Shaping a nanobody against an archaeal EVE domain-containing protein

The surface covered by this nanobody runs from a group of β-strands across to a neighboring helix, with loops at its edges. Hydrophobic side chains lie toward the middle and charged ones around the rim. It belongs to an EVE domain-containing protein from an unclassified Candidatus Bathyarchaeota archaeon, and the sequence may represent just one domain.

Target: MKEGEFSPMGYILRISRDEWVKQVFDLKKYYVGVRRRWEPGLTIFFARKAEKGDSFLGFGLIENVQGLEELSEEERSECEKWGWKHALNFKNVLKFEPPLPIKETLIKEVGLRGSRLHGYRLTSEQVRSILSKAEKMCNFV

Starting nanobody: EVQLVESGGGVVQPGGSLRLSCVASRITDSIRFMAWYRQTPGNQRDWLATIFGNIMEAYADSVKGRFTVSRDNAKNTVYLQMNSLRPEDTALYYCRDGFTPYWGQGTLVTVSS

In silico complex, binder last:
Amino acid sequence: MKEGEFSPMGYILRISRDEWVKQVFDLKKYYVGVRRRWEPGLTIFFARKAEKGDSFLGFGLIENVQGLEELSEEERSECEKWGWKHALNFKNVLKFEPPLPIKETLIKEVGLRGSRLHGYRLTSEQVRSILSKAEKMCNFV
Amino acid sequence: EVQLVESGGGVVQPGGSLRLSCVASRITDSIRFMAWYRQTPGNQRDWLATIFGNIMEAYADSVKGRFTVSRDNAKNTVYLQMNSLRPEDTALYYCRDGFTPYWGQGTLVTVSS
Repeated sequence: MKEGEFSPMGYILRISRDEWVKQVFDLKKYYVGVRRRWEPGLTIFFARKAEKGDSFLGFGLIENVQGLEELSEEERSECEKWGWKHALNFKNVLKFEPPLPIKETLIKEVGLRGSRLHGYRLTSEQVRSILSKAEKMCNFV
Repeated sequence: EVQLVESGGGVVQPGGSLRLSCVASRITDSIRFMAWYRQTPGNQRDWLATIFGNIMEAYADSVKGRFTVSRDNAKNTVYLQMNSLRPEDTALYYCRDGFTPYWGQGTLVTVSS
């Protein structure tokens, strides 16, 4: 159990627009263009620049993944416009209130910022760091 | 360092029930974020369910409504209650600590008439 021994526990995905924040937290859906082995059970941490710097807004657990052929005509058209390839559907999405600054977590040690964190593959320790800090510093709503 | 031990597997007829247990080797917050998977020969492990504290439970479509995940902090144990079992549920079942991605030996569930 070596190469690929540690299946990624999750990923960071960025949200760049207000309407997409609502899409994630209200509709529990994220359209993604970056190529990864998207599969049920993965934890997704949503990141965006916030008042106190680049921050995690919350997280969701992938319940299922739809390819373009499984989407409505309107969804496919929107995905083509933005270069998205899959829809990630979440059972629940939990918000951190307030958002958790990324610098409070082990992710600061990666040395990546902004768009370079989009699609970043998380180790189990990084997931633990984010969740542990969120539990200490945030309410889960 | 923390070992997760699955148990409760066995042979059951279609329509039957089993409760699997996942016990951490020492008292930790590990059982707060736990997931269940299963694997048939020649295939990758399939995610089934995840529990995070008393905040979130999530289920794969294939088991939704039939399987329930739960936790007993006093016993440092997470359970998978499996109802209405079908032959396709026959597999080796694993629990996984959401904080460490190590796999245990698993517990075998066989659903056959």

Residues are numbered sequentially along each chain, not by an antibody scheme. Each round makes one mutation in the parent, the best design so far. All structures and effects on binding are computed, not measured, and may be mistaken.

Round 1 introduces R32P in CDR1, and the result is a poorer predicted binder. The nanobody's Arg32 lies against Glu135 of the target helix and forms a salt bridge with it. Proline offers neither the charge nor the reach, and the variant finds no reliable docking position.

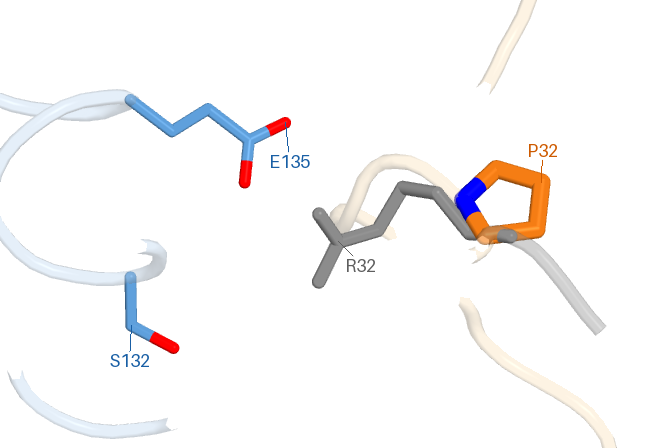
R32P near target Ser132 and Glu135, with the old side chain gray, the new one orange and target residues blue. Here and below, any dashes link polar atoms that lie close in one sampled model; the description keeps to bonds found in a majority of the models.

In round 2, M56Y in CDR2 brings a large predicted gain. Met56 rests on the target's Phe59, Leu61, Asn92 and Leu94. Tyrosine keeps these contacts, adds Gly60, and hydrogen-bonds to the backbone of Leu61 and Asn92. Its ring and hydroxyl seem to suit a site where greasy side chains adjoin accessible backbone. The nanobody's Phe33 also picks up target Val127, and the variant becomes the parent.

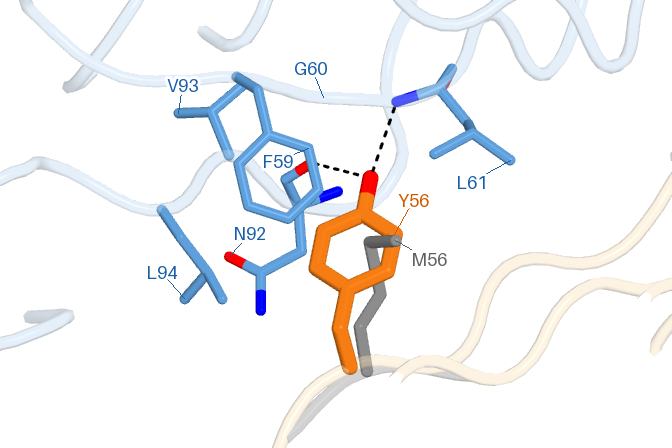
M56Y among target Phe59, Gly60, Leu61, Asn92 and Leu94.

Round 3 tests A58T, which is predicted to be strongly deleterious. Ala58 of CDR2 sits against the target's Leu61 and Glu63. With threonine, no dependable complex emerges, perhaps because a branched side chain cannot fit where a methyl group does.

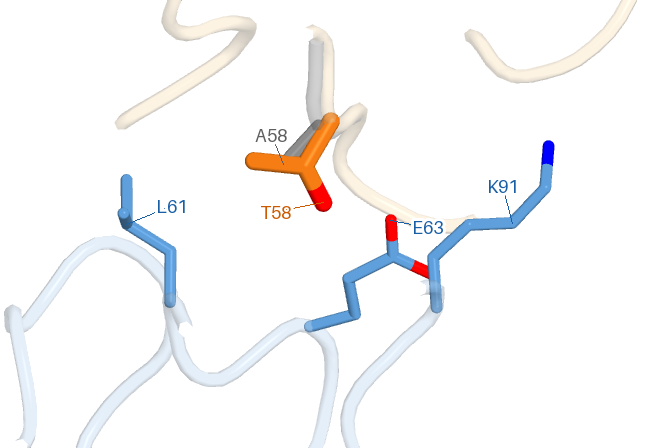
A58T overlaid on the parent's pose, beside target Leu61, Glu63 and Lys91.

F52T, in round 4, makes the nanobody much less likely to bind, by the model. Phe52 of CDR2 spans the strands and the helix, touching target Phe59, Phe140, Leu131 and Glu135. Threonine is probably too short to fill this space, and the binding mode becomes uncertain.

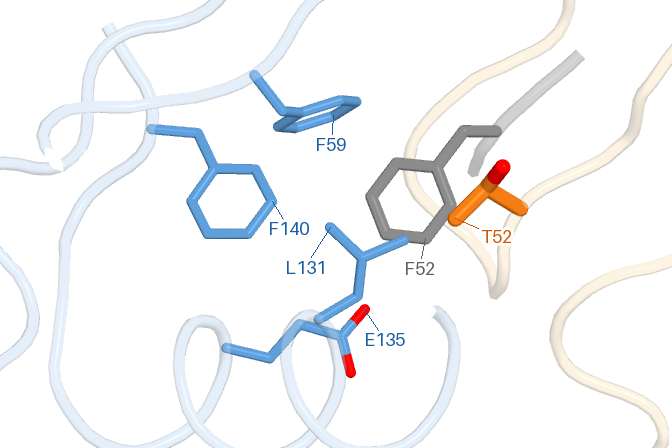
F52T facing target Phe59, Leu131, Glu135 and Phe140.

Round 5 makes F99D in CDR3, a large predicted loss. Phe99 lies along the target helix on Val127, Arg128 and Leu131. Aspartate might in principle pair with Arg128, but no convincing placement is found. The likely cost is replacing a broad nonpolar face with a small charged group.

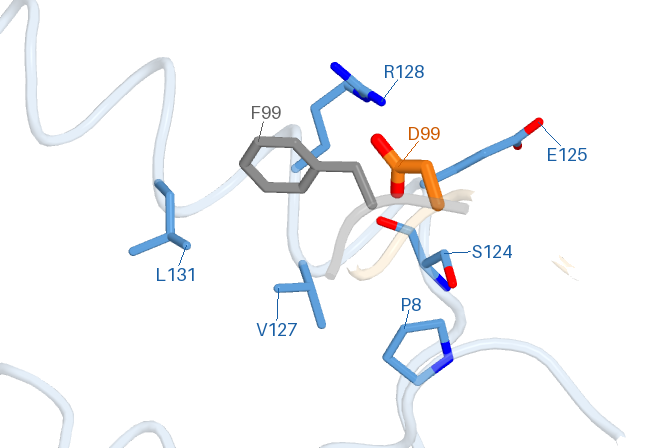
F99D overlaid on the parent's pose, near target Val127, Arg128 and Leu131.

With F52W, round 6 yields a far poorer predicted binder. Tryptophan is aromatic like Phe52, yet the model cannot settle on a complex. The space bounded by target Phe59, Leu131, Glu135 and Phe140 may be too narrow for a double ring.

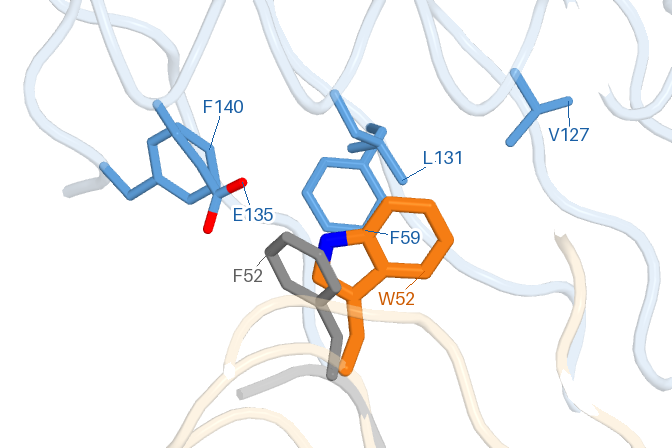
F52W overlaid on the parent's pose, among target Phe59, Leu131, Glu135 and Phe140.

In round 7, Y56R is predicted to be highly deleterious. Tyr56 combines packing with hydrogen bonds to the target backbone. Arginine can donate hydrogen bonds too, but it would bring a flexible, charged chain between target Leu61 and Leu94, which may explain why the variant does not dock reliably.

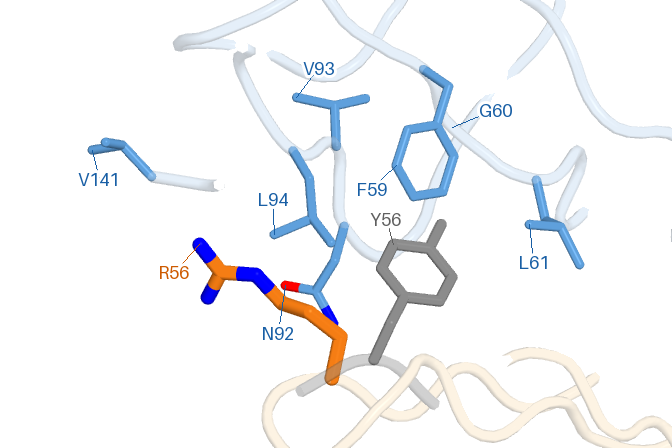
Y56R near target Phe59, Leu61, Asn92 and Leu94.

Round 8 introduces G53R in CDR2, and the model finds binding much more likely. Gly53 makes no lasting contact, whereas arginine reaches the target's Glu135 and forms a salt bridge, plausibly a good use of an exposed acid. Elsewhere, the nanobody's Trp47 gains contact with target Leu61, and its Thr100 backbone hydrogen-bonds to target Ser124. This variant, carrying M56Y and G53R, is the new parent.

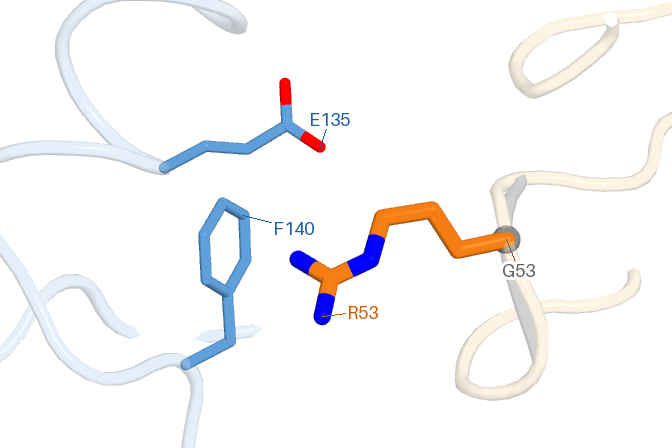
G53R beside target Glu135 and Phe140.

R32G in round 9 causes a large predicted loss. In this parent, Arg32 hydrogen-bonds to target Ser132 as well as pairing with Glu135, and glycine keeps neither interaction. Although Tyr56 gains contact with target Phe59, the Trp47 and Thr100 contacts just acquired disappear, as does a hydrogen bond from the nanobody's Arg96 to the target's Ser7 backbone. Arg53 apparently cannot stand in for Arg32.

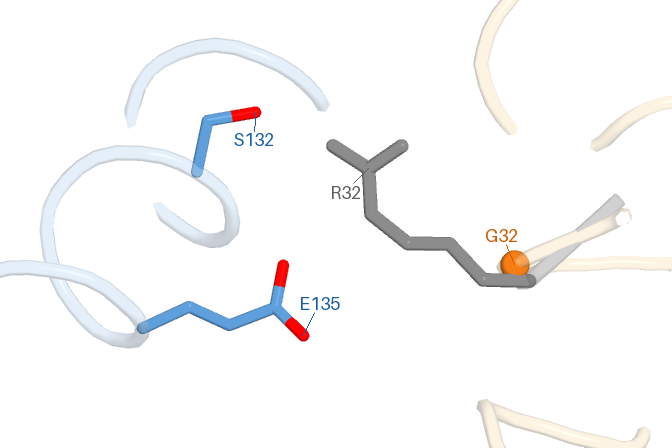
R32G opposite target Ser132 and Glu135.

Round 10 tries T50D, and the variant is far less likely to bind, by the model. Thr50 of CDR2 rests on the target's Leu61. Aspartate would press a charge against that leucine, a probable reason that no trustworthy complex forms.

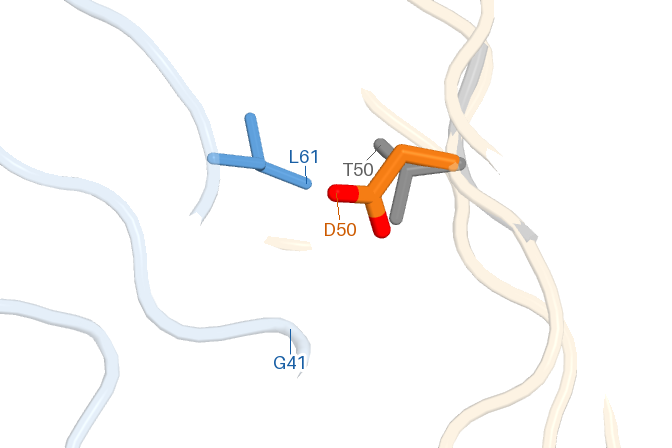
T50D overlaid on the parent's pose, near target Gly41 and Leu61.

Y56E, in round 11, is a much poorer predicted binder. Glutamate lacks the ring that Tyr56 lays on target Leu61 and Leu94, and its carboxylate cannot donate a hydrogen bond to a backbone carbonyl. The docking is again uncertain, so neither charge seems welcome here.

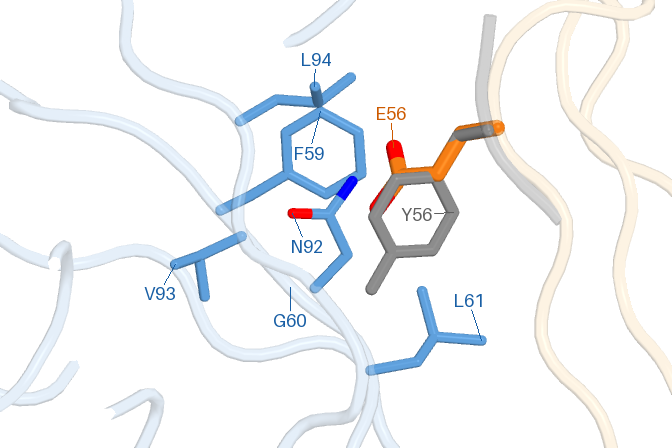
Y56E overlaid on the parent's pose, near target Leu61, Asn92 and Leu94.

In round 12, Y56T is predicted to be strongly deleterious. Threonine only grazes target Leu61, Lys91 and Asn92, and the tyrosine's hydrogen bonds are gone. The nanobody shifts, so that neighboring CDR2 residues gain contacts on the strand side while Arg32 and Phe33 lose some of their hold on the helix. A short side chain seems unable to preserve the fit, even with a hydroxyl.

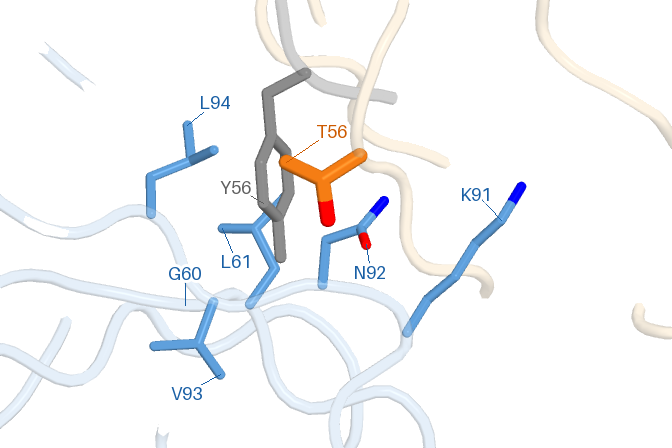
Y56T near target Leu61, Lys91, Asn92 and Leu94.

Round 13 makes F99N, with a large predicted loss. Asparagine touches and hydrogen-bonds to target Arg128 but gives up the phenylalanine's contacts with Val127 and Leu131. The nanobody's Gly98 backbone takes over from Thr100 in bonding to target Ser124, and Arg96 loses its bond to target Ser7. As with aspartate, polarity appears to be a poor exchange for hydrophobic cover.

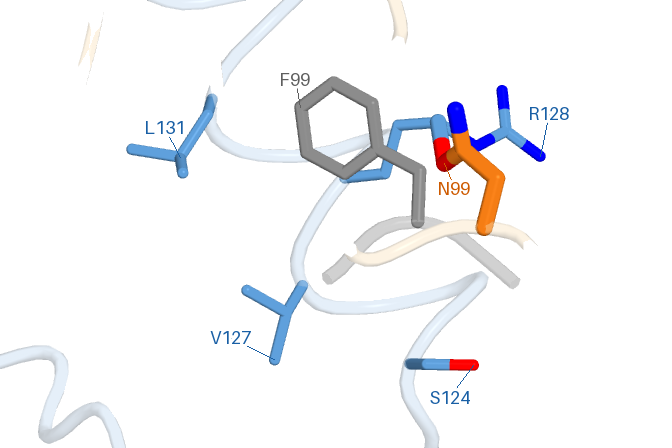
F99N beside target Ser124, Val127, Arg128 and Leu131.

In round 14, F52Y is predicted to be beneficial. Tyrosine keeps the ring contacts with target Phe59, Leu131 and Phe140 and adds a hydrogen bond to Glu135. The nanobody's Lys64 now lies against target Glu63, while Trp47 leaves target Leu61 and Arg53 loses its salt bridge, though it still touches Glu135. Keeping the ring's shape while giving that acid a hydroxyl partner seems to outweigh these losses. The variant becomes the parent.

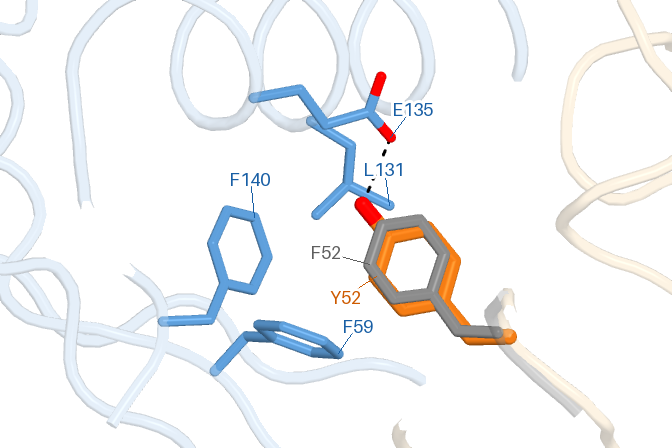
F52Y among target Phe59, Leu131, Glu135 and Phe140.

T50I, in round 15, gives a far poorer predicted binder. Isoleucine might seem a natural partner for the target's Leu61, which Thr50 touches, yet the variant has no well-defined binding mode. That contact does not explain the result. Together with T50D, it suggests a need for threonine's particular size or its hydroxyl.

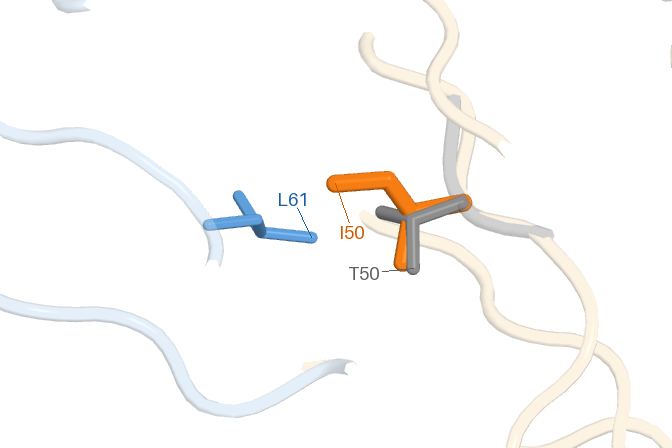
T50I overlaid on the parent's pose, next to target Leu61.

Round 16 tests Y56I, and binding is much less likely, by the model. Isoleucine packs against target Phe59, Leu61, Asn92 and Leu94, much as the original methionine does, but loses Gly60 and the backbone hydrogen bonds. The nanobody moves, and among other changes its Phe33 leaves target Val127 and its Arg53 leaves Glu135. Hydrophobic contact alone appears unable to match tyrosine.

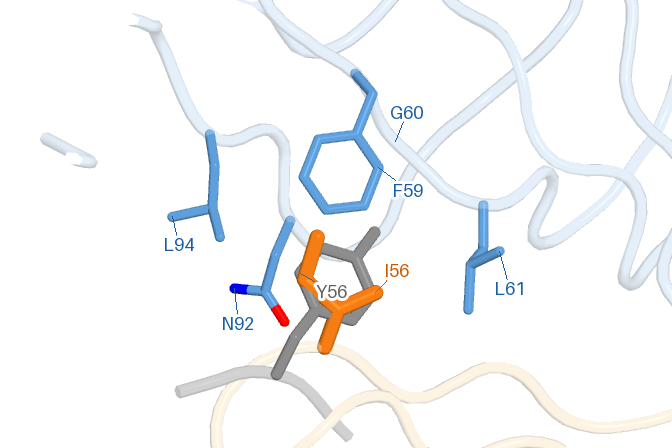
Y56I among target Phe59, Gly60, Leu61, Asn92 and Leu94.

In round 17, G98R in CDR3 is predicted to be about neutral. Gly98 only brushes target Met9, Ser124 and Val127. Arginine lies on Met9 and hydrogen-bonds to Thr43 and the backbone of Met9 and Gly41. Meanwhile the nanobody's Phe33 loses target Met9 and its Tyr102 loses target Met1, which may cancel the benefit. The parent is retained.

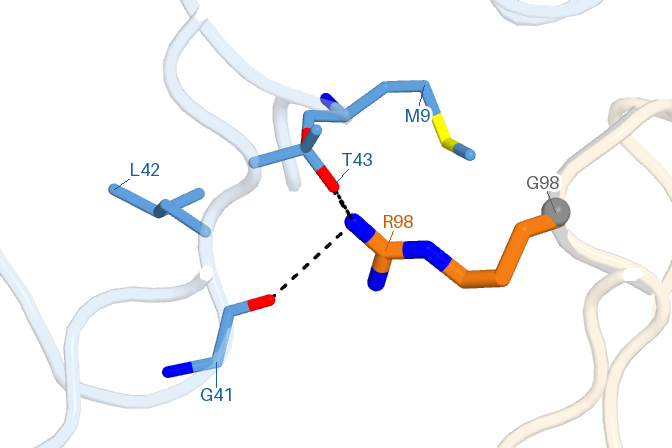
G98R near target Met9, Gly41 and Thr43.

The best design overall is that of round 14, which carries M56Y, G53R and F52Y. It is a far better predicted binder than the starting nanobody, and its interface is modelled with confidence.

Final nanobody: EVQLVESGGGVVQPGGSLRLSCVASRITDSIRFMAWYRQTPGNQRDWLATIYRNIYEAYADSVKGRFTVSRDNAKNTVYLQMNSLRPEDTALYYCRDGFTPYWGQGTLVTVSS

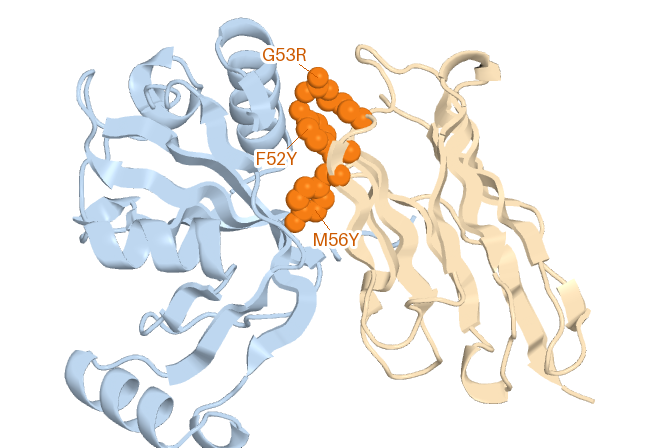
The final complex, with the target pale blue, the nanobody pale orange and the mutated side chains as orange spheres.

Against this target, the predictions favor aromatic side chains at three nanobody positions. Tyr56 covers the strand surface around target Leu61 and Leu94 while hydrogen-bonding to the backbone. Position 52 suits a single ring among target Phe59, Leu131 and Phe140, preferably tyrosine, whose hydroxyl reaches Glu135. Phe99 covers the helix at Val127, Arg128 and Leu131. Beside the target's Glu135, arginine is favored at nanobody positions 32 and 53, while near its Leu61 the small Thr50 and Ala58 are best kept.

The predictions argue against charged or nonaromatic replacements for Tyr56, a much smaller or larger side chain at 52, small polar residues at 99, and removal of Arg32. They also disfavor aspartate or isoleucine at 50 and threonine at 58. Position 98 tolerates arginine without a predicted gain, a reminder that new hydrogen bonds must be weighed against the packing they displace.